# A nanobody against a mycobacterial cupin domain

The surface covered by this nanobody consists mainly of β-strands, with exposed hydrophobic side chains bordered by charged ones. It belongs to a cupin domain-containing protein from Mycobacteriaceae. All structures and changes in binding described here were computed, and none was confirmed by measurement.

Target sequence: MLLAGPASATPGTGVQVETLSKNTVNGVDYIVTQITVAPGGGTGWHYHPGEVFGFIKEGTMTHYGPNCLVDDVFATGVPVKEGVGPGFVHNGRNEGSTPLVMEVVYINPVGTPLSVEVPEPENCTIP

Starting nanobody (VHH) sequence: EVQLVESGGGLVQAGGSLRLSCVASGIIWTIIGYAWYRQPPGNERDWVATIAPDYSYSADSVKGRFTVSRDNAKNTLYLQMNSLEPEDTATYYCWDPYNSIWGQGTLVTVSS

Structure prediction before any mutation:
Amino acid sequence: MLLAGPASATPGTGVQVETLSKNTVNGVDYIVTQITVAPGGGTGWHYHPGEVFGFIKEGTMTHYGPNCLVDDVFATGVPVKEGVGPGFVHNGRNEGSTPLVMEVVYINPVGTPLSVEVPEPENCTIP
Amino acid sequence: EVQLVESGGGLVQAGGSLRLSCVASGIIWTIIGYAWYRQPPGNERDWVATIAPDYSYSADSVKGRFTVSRDNAKNTLYLQMNSLEPEDTATYYCWDPYNSIWGQGTLVTVSS
């Protein structure tokens, strides 16, 4: 069932998510998570209905855009800003040999999912 | 309205110090991280340092020389630059990921 329903963090392969804080102000959720991605793992293909910012705490994230090409590589300390909406499908992968640890801030209208999982783009072999 | 204003740039001799300031805005200032970038003349914009809610980090090229900090009461981000070298010459920008905006930049020129 892919119809609208409760949202969750973007599960992937080798991913663990810890919610560090959540605050709601004027109908907007401000959620801080820590996401750990094992070597060879990834977030899976998804988009965000709300604003998402990431900060690479350890390791390196290889970022794939909707055309199934790497559009950026984020090293430790580098901030990440994701696009908003279904036109900004992406997949964040750990192609290194050590854990990738990110601190992710979601700014999301209450009642909307933090991310929406989608199938792989056509002609794409990146899981 | 909402904007980022960098200041503190100028001409300085190699080995000297400068402190850059960026007045940042945002409703939830303390949970949103901010970053400093620099653009050397004729080159691409490079990441310098990030201050996140519970940690900070600097690029290897400036580690030990540059320190990022924040004053939450003033919504101000600082970049303390010590032991400046000519290769630190650049326009320095702060970046607000919440509003997806850059400041106008402040020029730092390091002469030998």

Residues are numbered sequentially along each chain, not by an antibody scheme. In the starting model, the binder's CDR1 reached target Y30, I107 and P79, while CDR2 lay over target F55, K57, T76, G77 and E103. CDR3 met target F53, P79, K81 and I107, and framework residue W47 rested on target G77 and V78. Each design was made by mutating the best design so far, initially the starting nanobody, and was compared with it.

## Design 1: P97V + Y98F

P97V + Y98F was predicted to be affinity-neutral. In CDR3, proline 97 had touched target F53, and valine also reached F55 and P79. Phenylalanine 98 kept the tyrosine's contacts with target F53 and I107, added E51, and made a backbone hydrogen bond to K81. However, binder I28 left target Y30 and binder A35 left target P79, perhaps offsetting the gains. The starting design was retained.

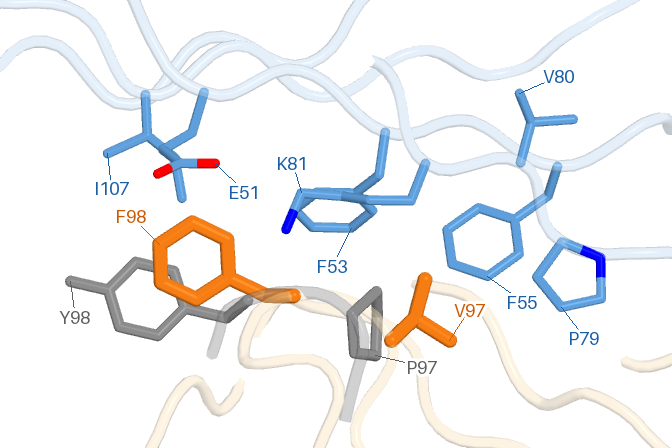
P97V + Y98F near target F53, F55, P79, K81 and I107, with old side chains in gray, new ones in orange and target residues in blue. Dashes in these pictures mark polar contacts in a single prediction; a bond that most other predictions lack is treated as absent in the text.

## Design 2: T50I + P53M

T50I + P53M made the nanobody bind worse in the prediction. In CDR2, T50 had rested against target F55 and hydrogen-bonded to the backbone of G77, while binder P53 only grazed target E103. The mutant could not be placed reliably on the target. Isoleucine lacks threonine's hydroxyl, so losing that bond is a plausible cause, but the mutations were not separated. Both were dropped.

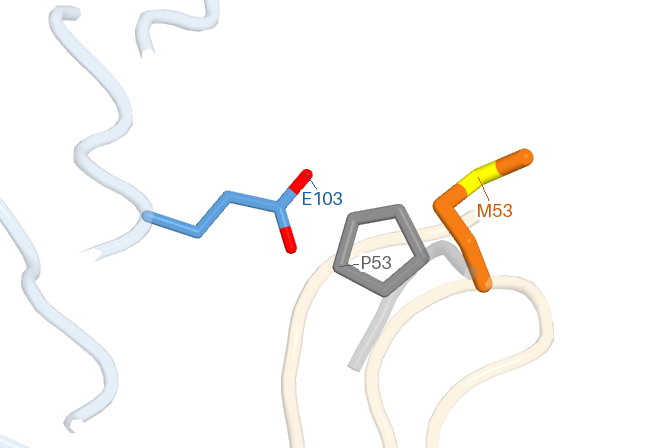
P53M beside target E103, with the mutant laid onto the earlier design's pose.

## Design 3: P97G

With P97G, the nanobody was expected to bind about as strongly as before. Glycine, having no side chain, only brushed target F53 and K81. Binder Y98 lost F53, and binder W47 replaced A35 against target P79. The proline ring thus seemed dispensable, but removing it offered no advantage and the starting design stood.

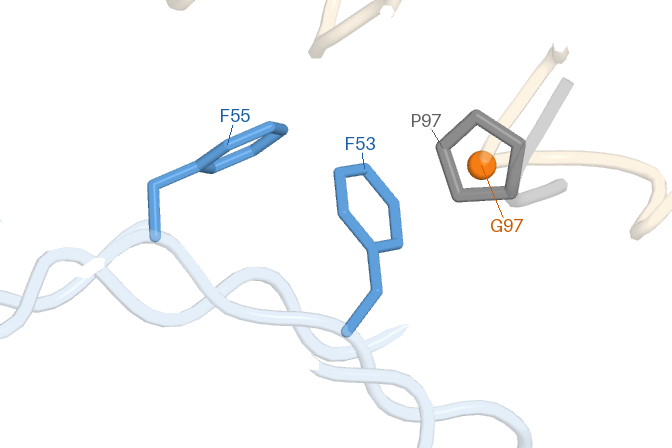
P97G with target F53 and F55.

## Design 4: I31L + Y98P

I31L + Y98P was predicted to enhance affinity. Each new residue kept its predecessor's partners: target Y30 for position 31 in CDR1, and target F53 and I107 for position 98 in CDR3. The differences lay nearby. Binder I32 gained target F53, and binder Y55 switched its hydrogen bond from the backbone of target F55 to E103. Binder D54 also no longer sat close to the like charge of E103.

Relief of that repulsion, or a CDR3 stiffened by proline, may have helped, although neither mutation could be credited alone. This became the best design so far.

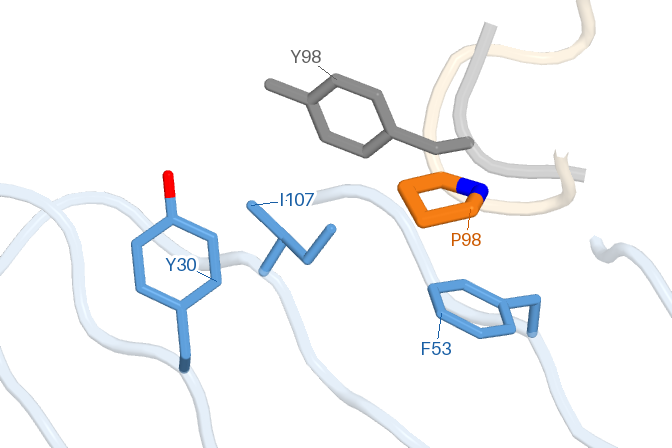
Y98P with target Y30, F53 and I107.

## Design 5: P53N

P53N made the nanobody bind far better in the model. The CDR2 proline had no persistent contact, whereas asparagine hydrogen-bonded to target E103, taking over from binder Y55. Binder Y57 also settled against target F55. An amide can donate a hydrogen bond to a carboxylate without adding negative charge, and replacing proline may also have let the loop fit more closely. P53N was carried forward.

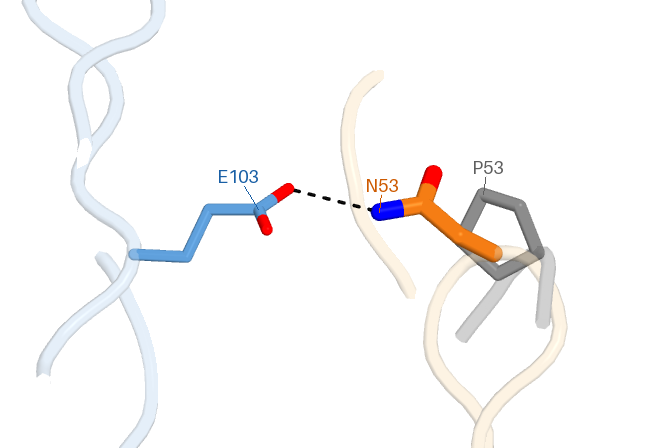
P53N beside target E103.

## Design 6: A52F

On gaining A52F, the nanobody was expected to bind less strongly. The CDR2 alanine had touched target F55. Phenylalanine spread across F53, G54 and F55, but the bond between binder N53 and target E103 disappeared. The ring probably crowded a place where a methyl group already fitted, and the mutation was dropped.

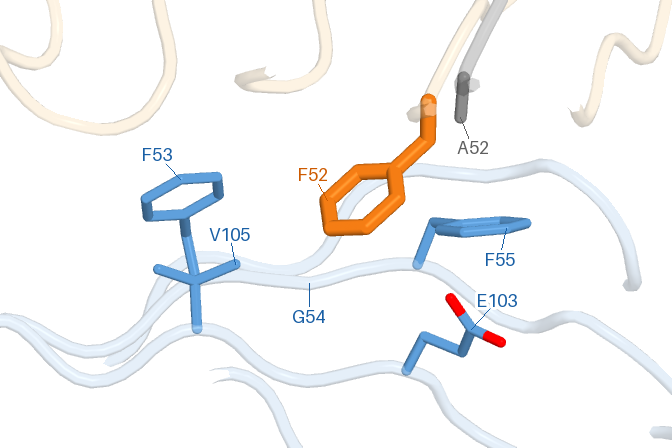
A52F with target F53, G54, F55, E103 and V105.

## Design 7: N99R

N99R was predicted to reduce affinity. Neither asparagine nor arginine at this CDR3 position touched the target consistently, so the contacts did not explain the result. N99 was kept.

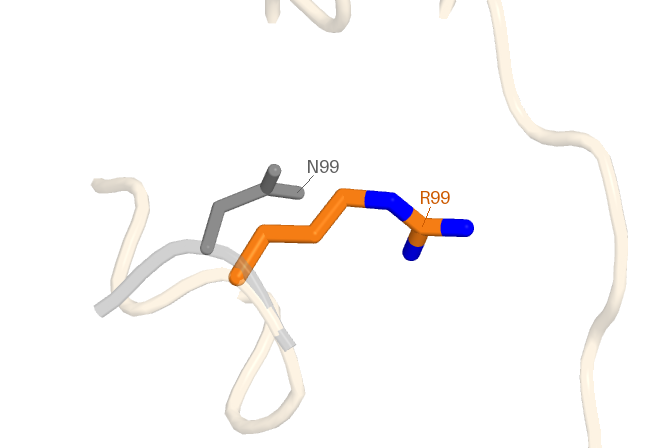
N99R, with no target residue close enough to be drawn.

## Design 8: A52F + Y57F

A52F + Y57F left the nanobody a poorer binder in the prediction. Phenylalanine 52 extended beyond target F55 to F53, G54, E103 and V105. Phenylalanine 57, also in CDR2, kept the tyrosine's contacts with target F55, T76 and G77 and added K57. Binder N53 again lost its bond to target E103, as with A52F alone. Broader contact evidently did not mean a better fit, and the pair was discarded.

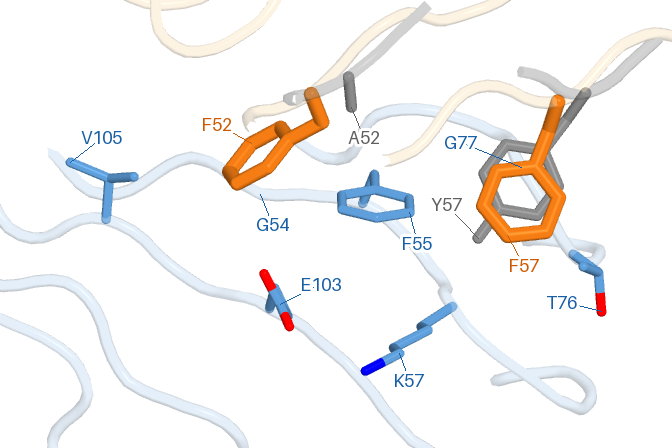
A52F + Y57F with target G54, F55, K57, T76, G77, E103 and V105.

## Design 9: Y55D + Y57D

With Y55D + Y57D, the nanobody was expected to bind far less strongly. Binder Y55 had lain against target K57, and binder Y57 had covered target F55, T76 and G77. The mutant had no dependable modelled position on the target. Aspartate is short and costly to strip of water, making it a poor substitute for rings that cover a surface. Both tyrosines were kept.

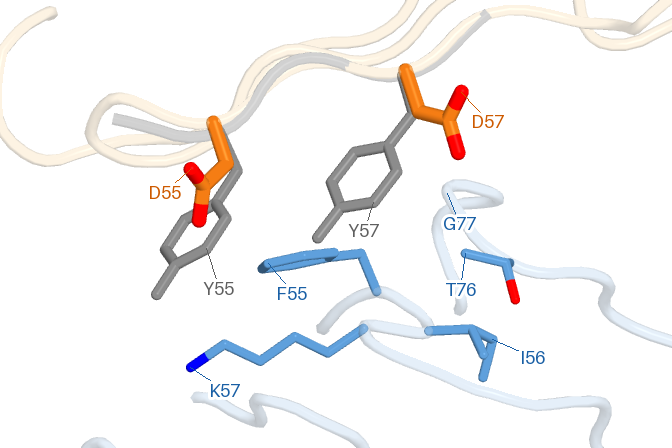
Y55D + Y57D near target F55, I56, K57, T76 and G77, with the mutant laid onto the earlier design's pose.

## Design 10: G33F + P97V

G33F + P97V was predicted to be affinity-enhancing. Glycine 33 in CDR1 had made no lasting contact, but phenylalanine lay across target F53, G54, F55 and P79. Valine 97 kept target F53 and added P79, while the backbone of binder P98 hydrogen-bonded to target K81. Binder I32 gave up target F53 and V105.

Target G54 has no side chain, and the new ring plausibly filled space over it among hydrophobic neighbors. Since G33F was not tried alone, the gain belonged to the pair. This became the best design so far.

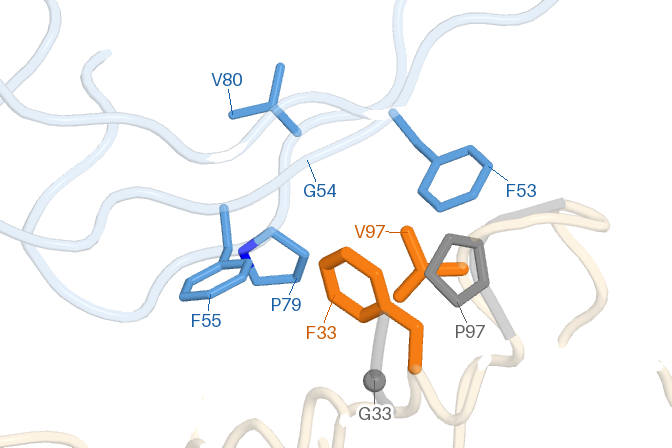
G33F + P97V with target F53, G54, F55, P79 and V80.

## Design 11: Y34P

Y34P made the nanobody bind far worse in the model. Neither residue at this CDR1 position had a stable target contact. Yet binder Y37 lost target P79, and binder Y55 lost both target F55 and its hydrogen bond to K57, although binder I32 regained target F53. Proline restricts the backbone and lacks an amide hydrogen, so it may have distorted the structure supporting the interface. Y34 was retained.

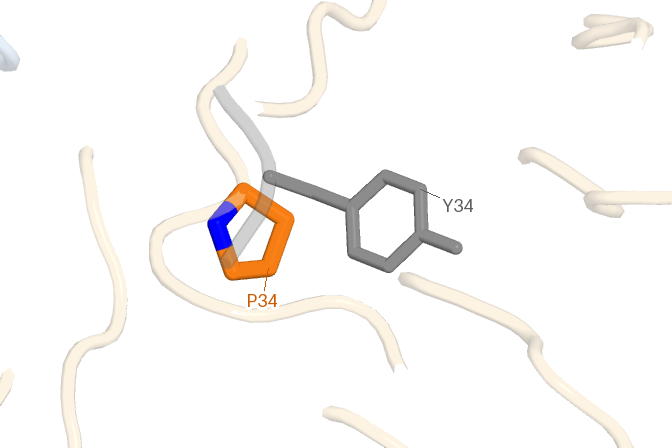
Y34P, with no target residue near enough to be shown.

## Design 12: A52F + Y57F

When A52F + Y57F was applied to the design now carrying F33 and V97, binding was expected to weaken. Phenylalanine 52 added target V105 to F55, and phenylalanine 57 kept the tyrosine's partners. No hydrogen bond was lost this time, suggesting that the earlier loss at target E103 was not the whole explanation. The pair was dropped.

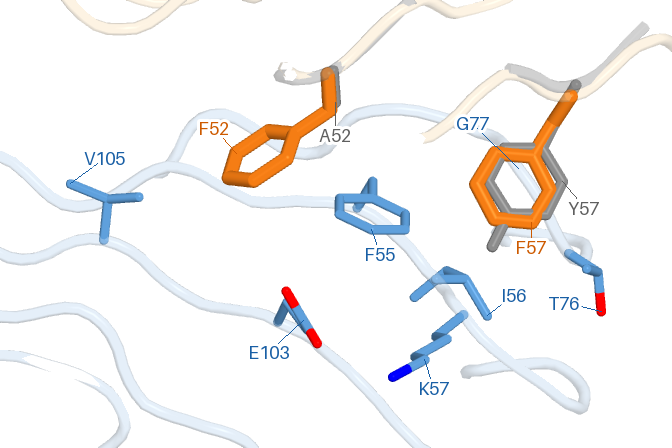
A52F + Y57F with target F55, K57, T76, G77, E103 and V105.

## Design 13: S58Y

The prediction for S58Y was affinity-neutral. Neither serine nor tyrosine at this CDR2 position engaged the target. Binder Y55 lost its hydrogen bond to target K57 at no apparent cost, hinting that this bond contributed little. The best design so far was unchanged.

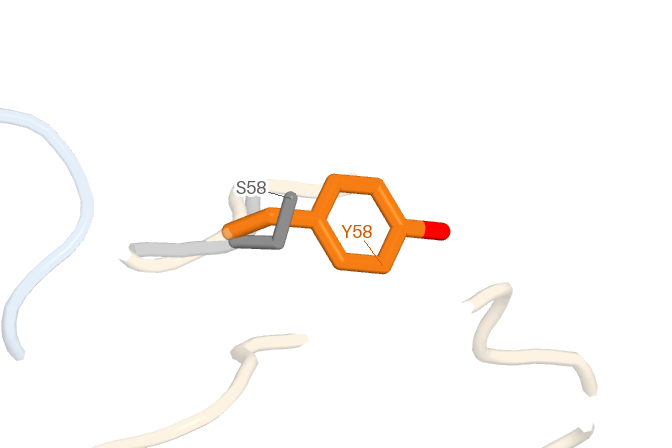
S58Y, with no target residue within drawing range.

## Design 14: Y55D

Y55D made the nanobody bind worse by prediction. The tyrosine had rested on target F55 and K57 and hydrogen-bonded to K57. Aspartate hardly reached that lysine despite their opposite charges, and binder Y37 lost target P79. Charge complementarity apparently could not replace the ring's reach and surface, so Y55 stayed.

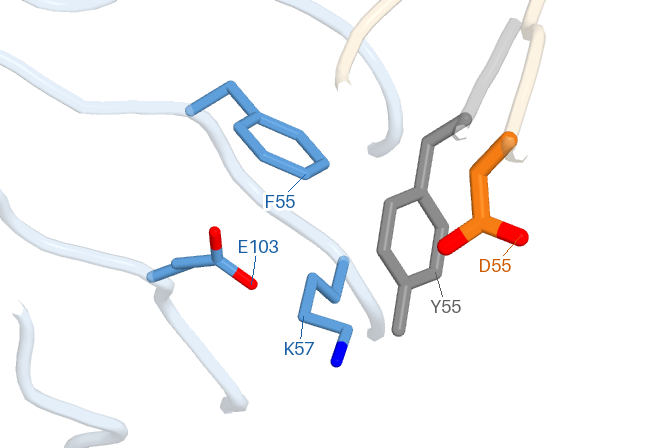
Y55D with target F55, K57 and E103.

## Design 15: A52F + S100D

Carrying A52F + S100D, the nanobody was expected to bind less tightly. Phenylalanine 52 again added target V105 to F55, and binder L31 also reached V105. In CDR3, aspartate 100 only skimmed target K81, as serine had, and formed no salt bridge. The result resembled those of the other A52F designs, and neither mutation was kept.

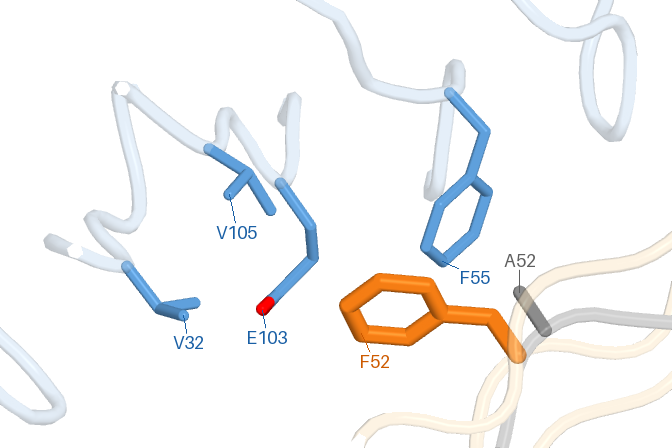
A52F with target V32, F55, E103 and V105.

## Design 16: A52F

A52F alone was predicted to be affinity-reducing in this background too. The ring met target F55 and V105, where alanine had met only F55. Binder L31 gained target V105, and binder W29 gained target I107. These added contacts did not explain the decline, though strain from accommodating the bulky ring would fit every A52F design. Alanine was retained.

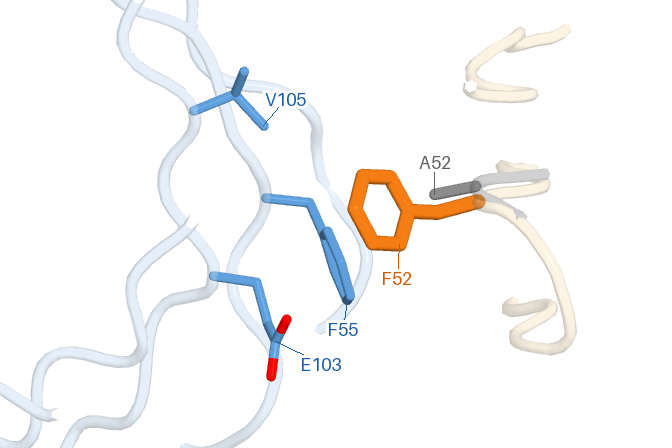
A52F with target F55, E103 and V105.

## Design 17: Y57F

Y57F made the nanobody bind no differently in the model. Phenylalanine covered target F55, T76 and G77 just as tyrosine had, and binder L31 gained target V105. The hydroxyl therefore seemed unnecessary, which pointed to A52F as the liability in design 12. The best design so far stood.

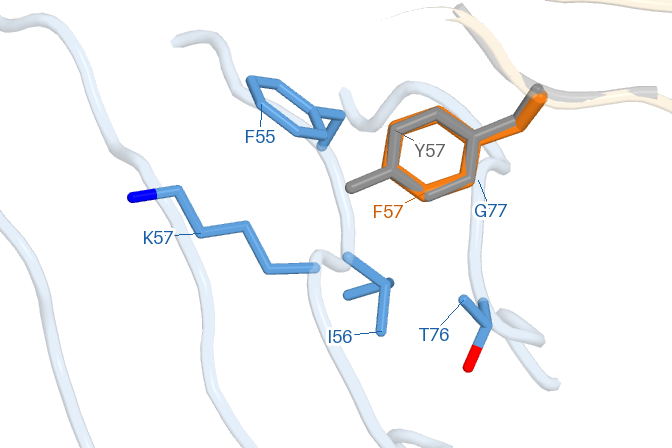
Y57F with target F55, I56, K57, T76 and G77.

## Design 18: A52F + Y55L

With A52F + Y55L, weaker binding was expected. Phenylalanine 52 touched target F55 and V105, and binder L31 again reached V105. Leucine 55 scarcely met target F55 and lost the tyrosine's contact and hydrogen bond with K57. Because A52F was unfavorable by itself, the leucine's share of the decline was uncertain. Both were discarded.

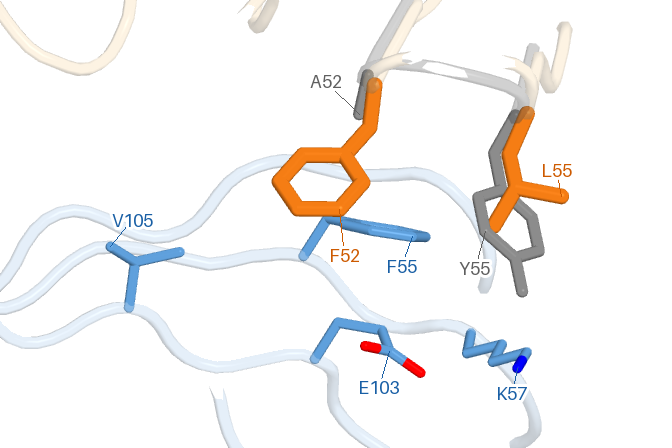
A52F + Y55L with target F55, K57, E103 and V105.

## Design 19: Y57F + S100D

Y57F + S100D was predicted to leave affinity about the same. Phenylalanine 57 preserved the contacts with target F55, T76 and G77, and aspartate 100, like serine, remained at the fringe of target K81. A nearby opposite charge seemed to add little without close pairing. Neither mutation was adopted.

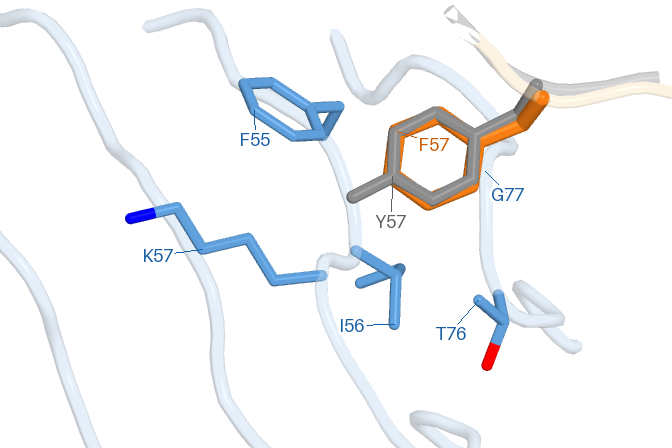
Y57F near target F55, I56, K57, T76 and G77.

## The final design

The best design overall was design 10, carrying I31L + G33F + P53N + P97V + Y98P. It was predicted to bind far better than the starting nanobody, and its interface was modelled with confidence.

Final sequence: EVQLVESGGGLVQAGGSLRLSCVASGIIWTLIFYAWYRQPPGNERDWVATIANDYSYSADSVKGRFTVSRDNAKNTLYLQMNSLEPEDTATYYCWDVPNSIWGQGTLVTVSS

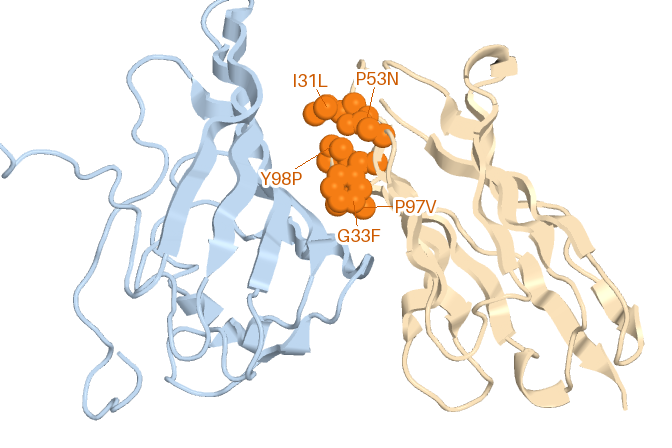
The final complex, with the target in pale blue, the binder in pale orange and side chains that differ from the start as orange spheres.

## What the target wants from a binder

The predictions favored hydrophobic cover over target F53, G54, F55 and P79. Binder F33 spanned this patch, with L31, V97 and P98 on target F53, and Y37, W47, W95 and V97 on target P79. Around it, binder T50 hydrogen-bonded to the backbone of target G77, and the backbone of binder P98 bonded to target K81.

In CDR2, the predictions favored small alanine at 52, tyrosine at 55 against target F55 and K57, and either tyrosine or phenylalanine at 57 over target F55, T76 and G77. Asparagine at 53 gave the one large predicted gain from a single mutation, although its bond to target E103 was not a feature of the final model.

The predictions disfavored phenylalanine at binder position 52, aspartate at 55 (alone or with aspartate at 57), proline at 34, arginine at 99, and T50I + P53M. Acidic residues near the target's lysines brought no predicted benefit. Added bulk was favored where it appeared to fill empty space, as at position 33 alongside V97, and not where a small residue already met the target.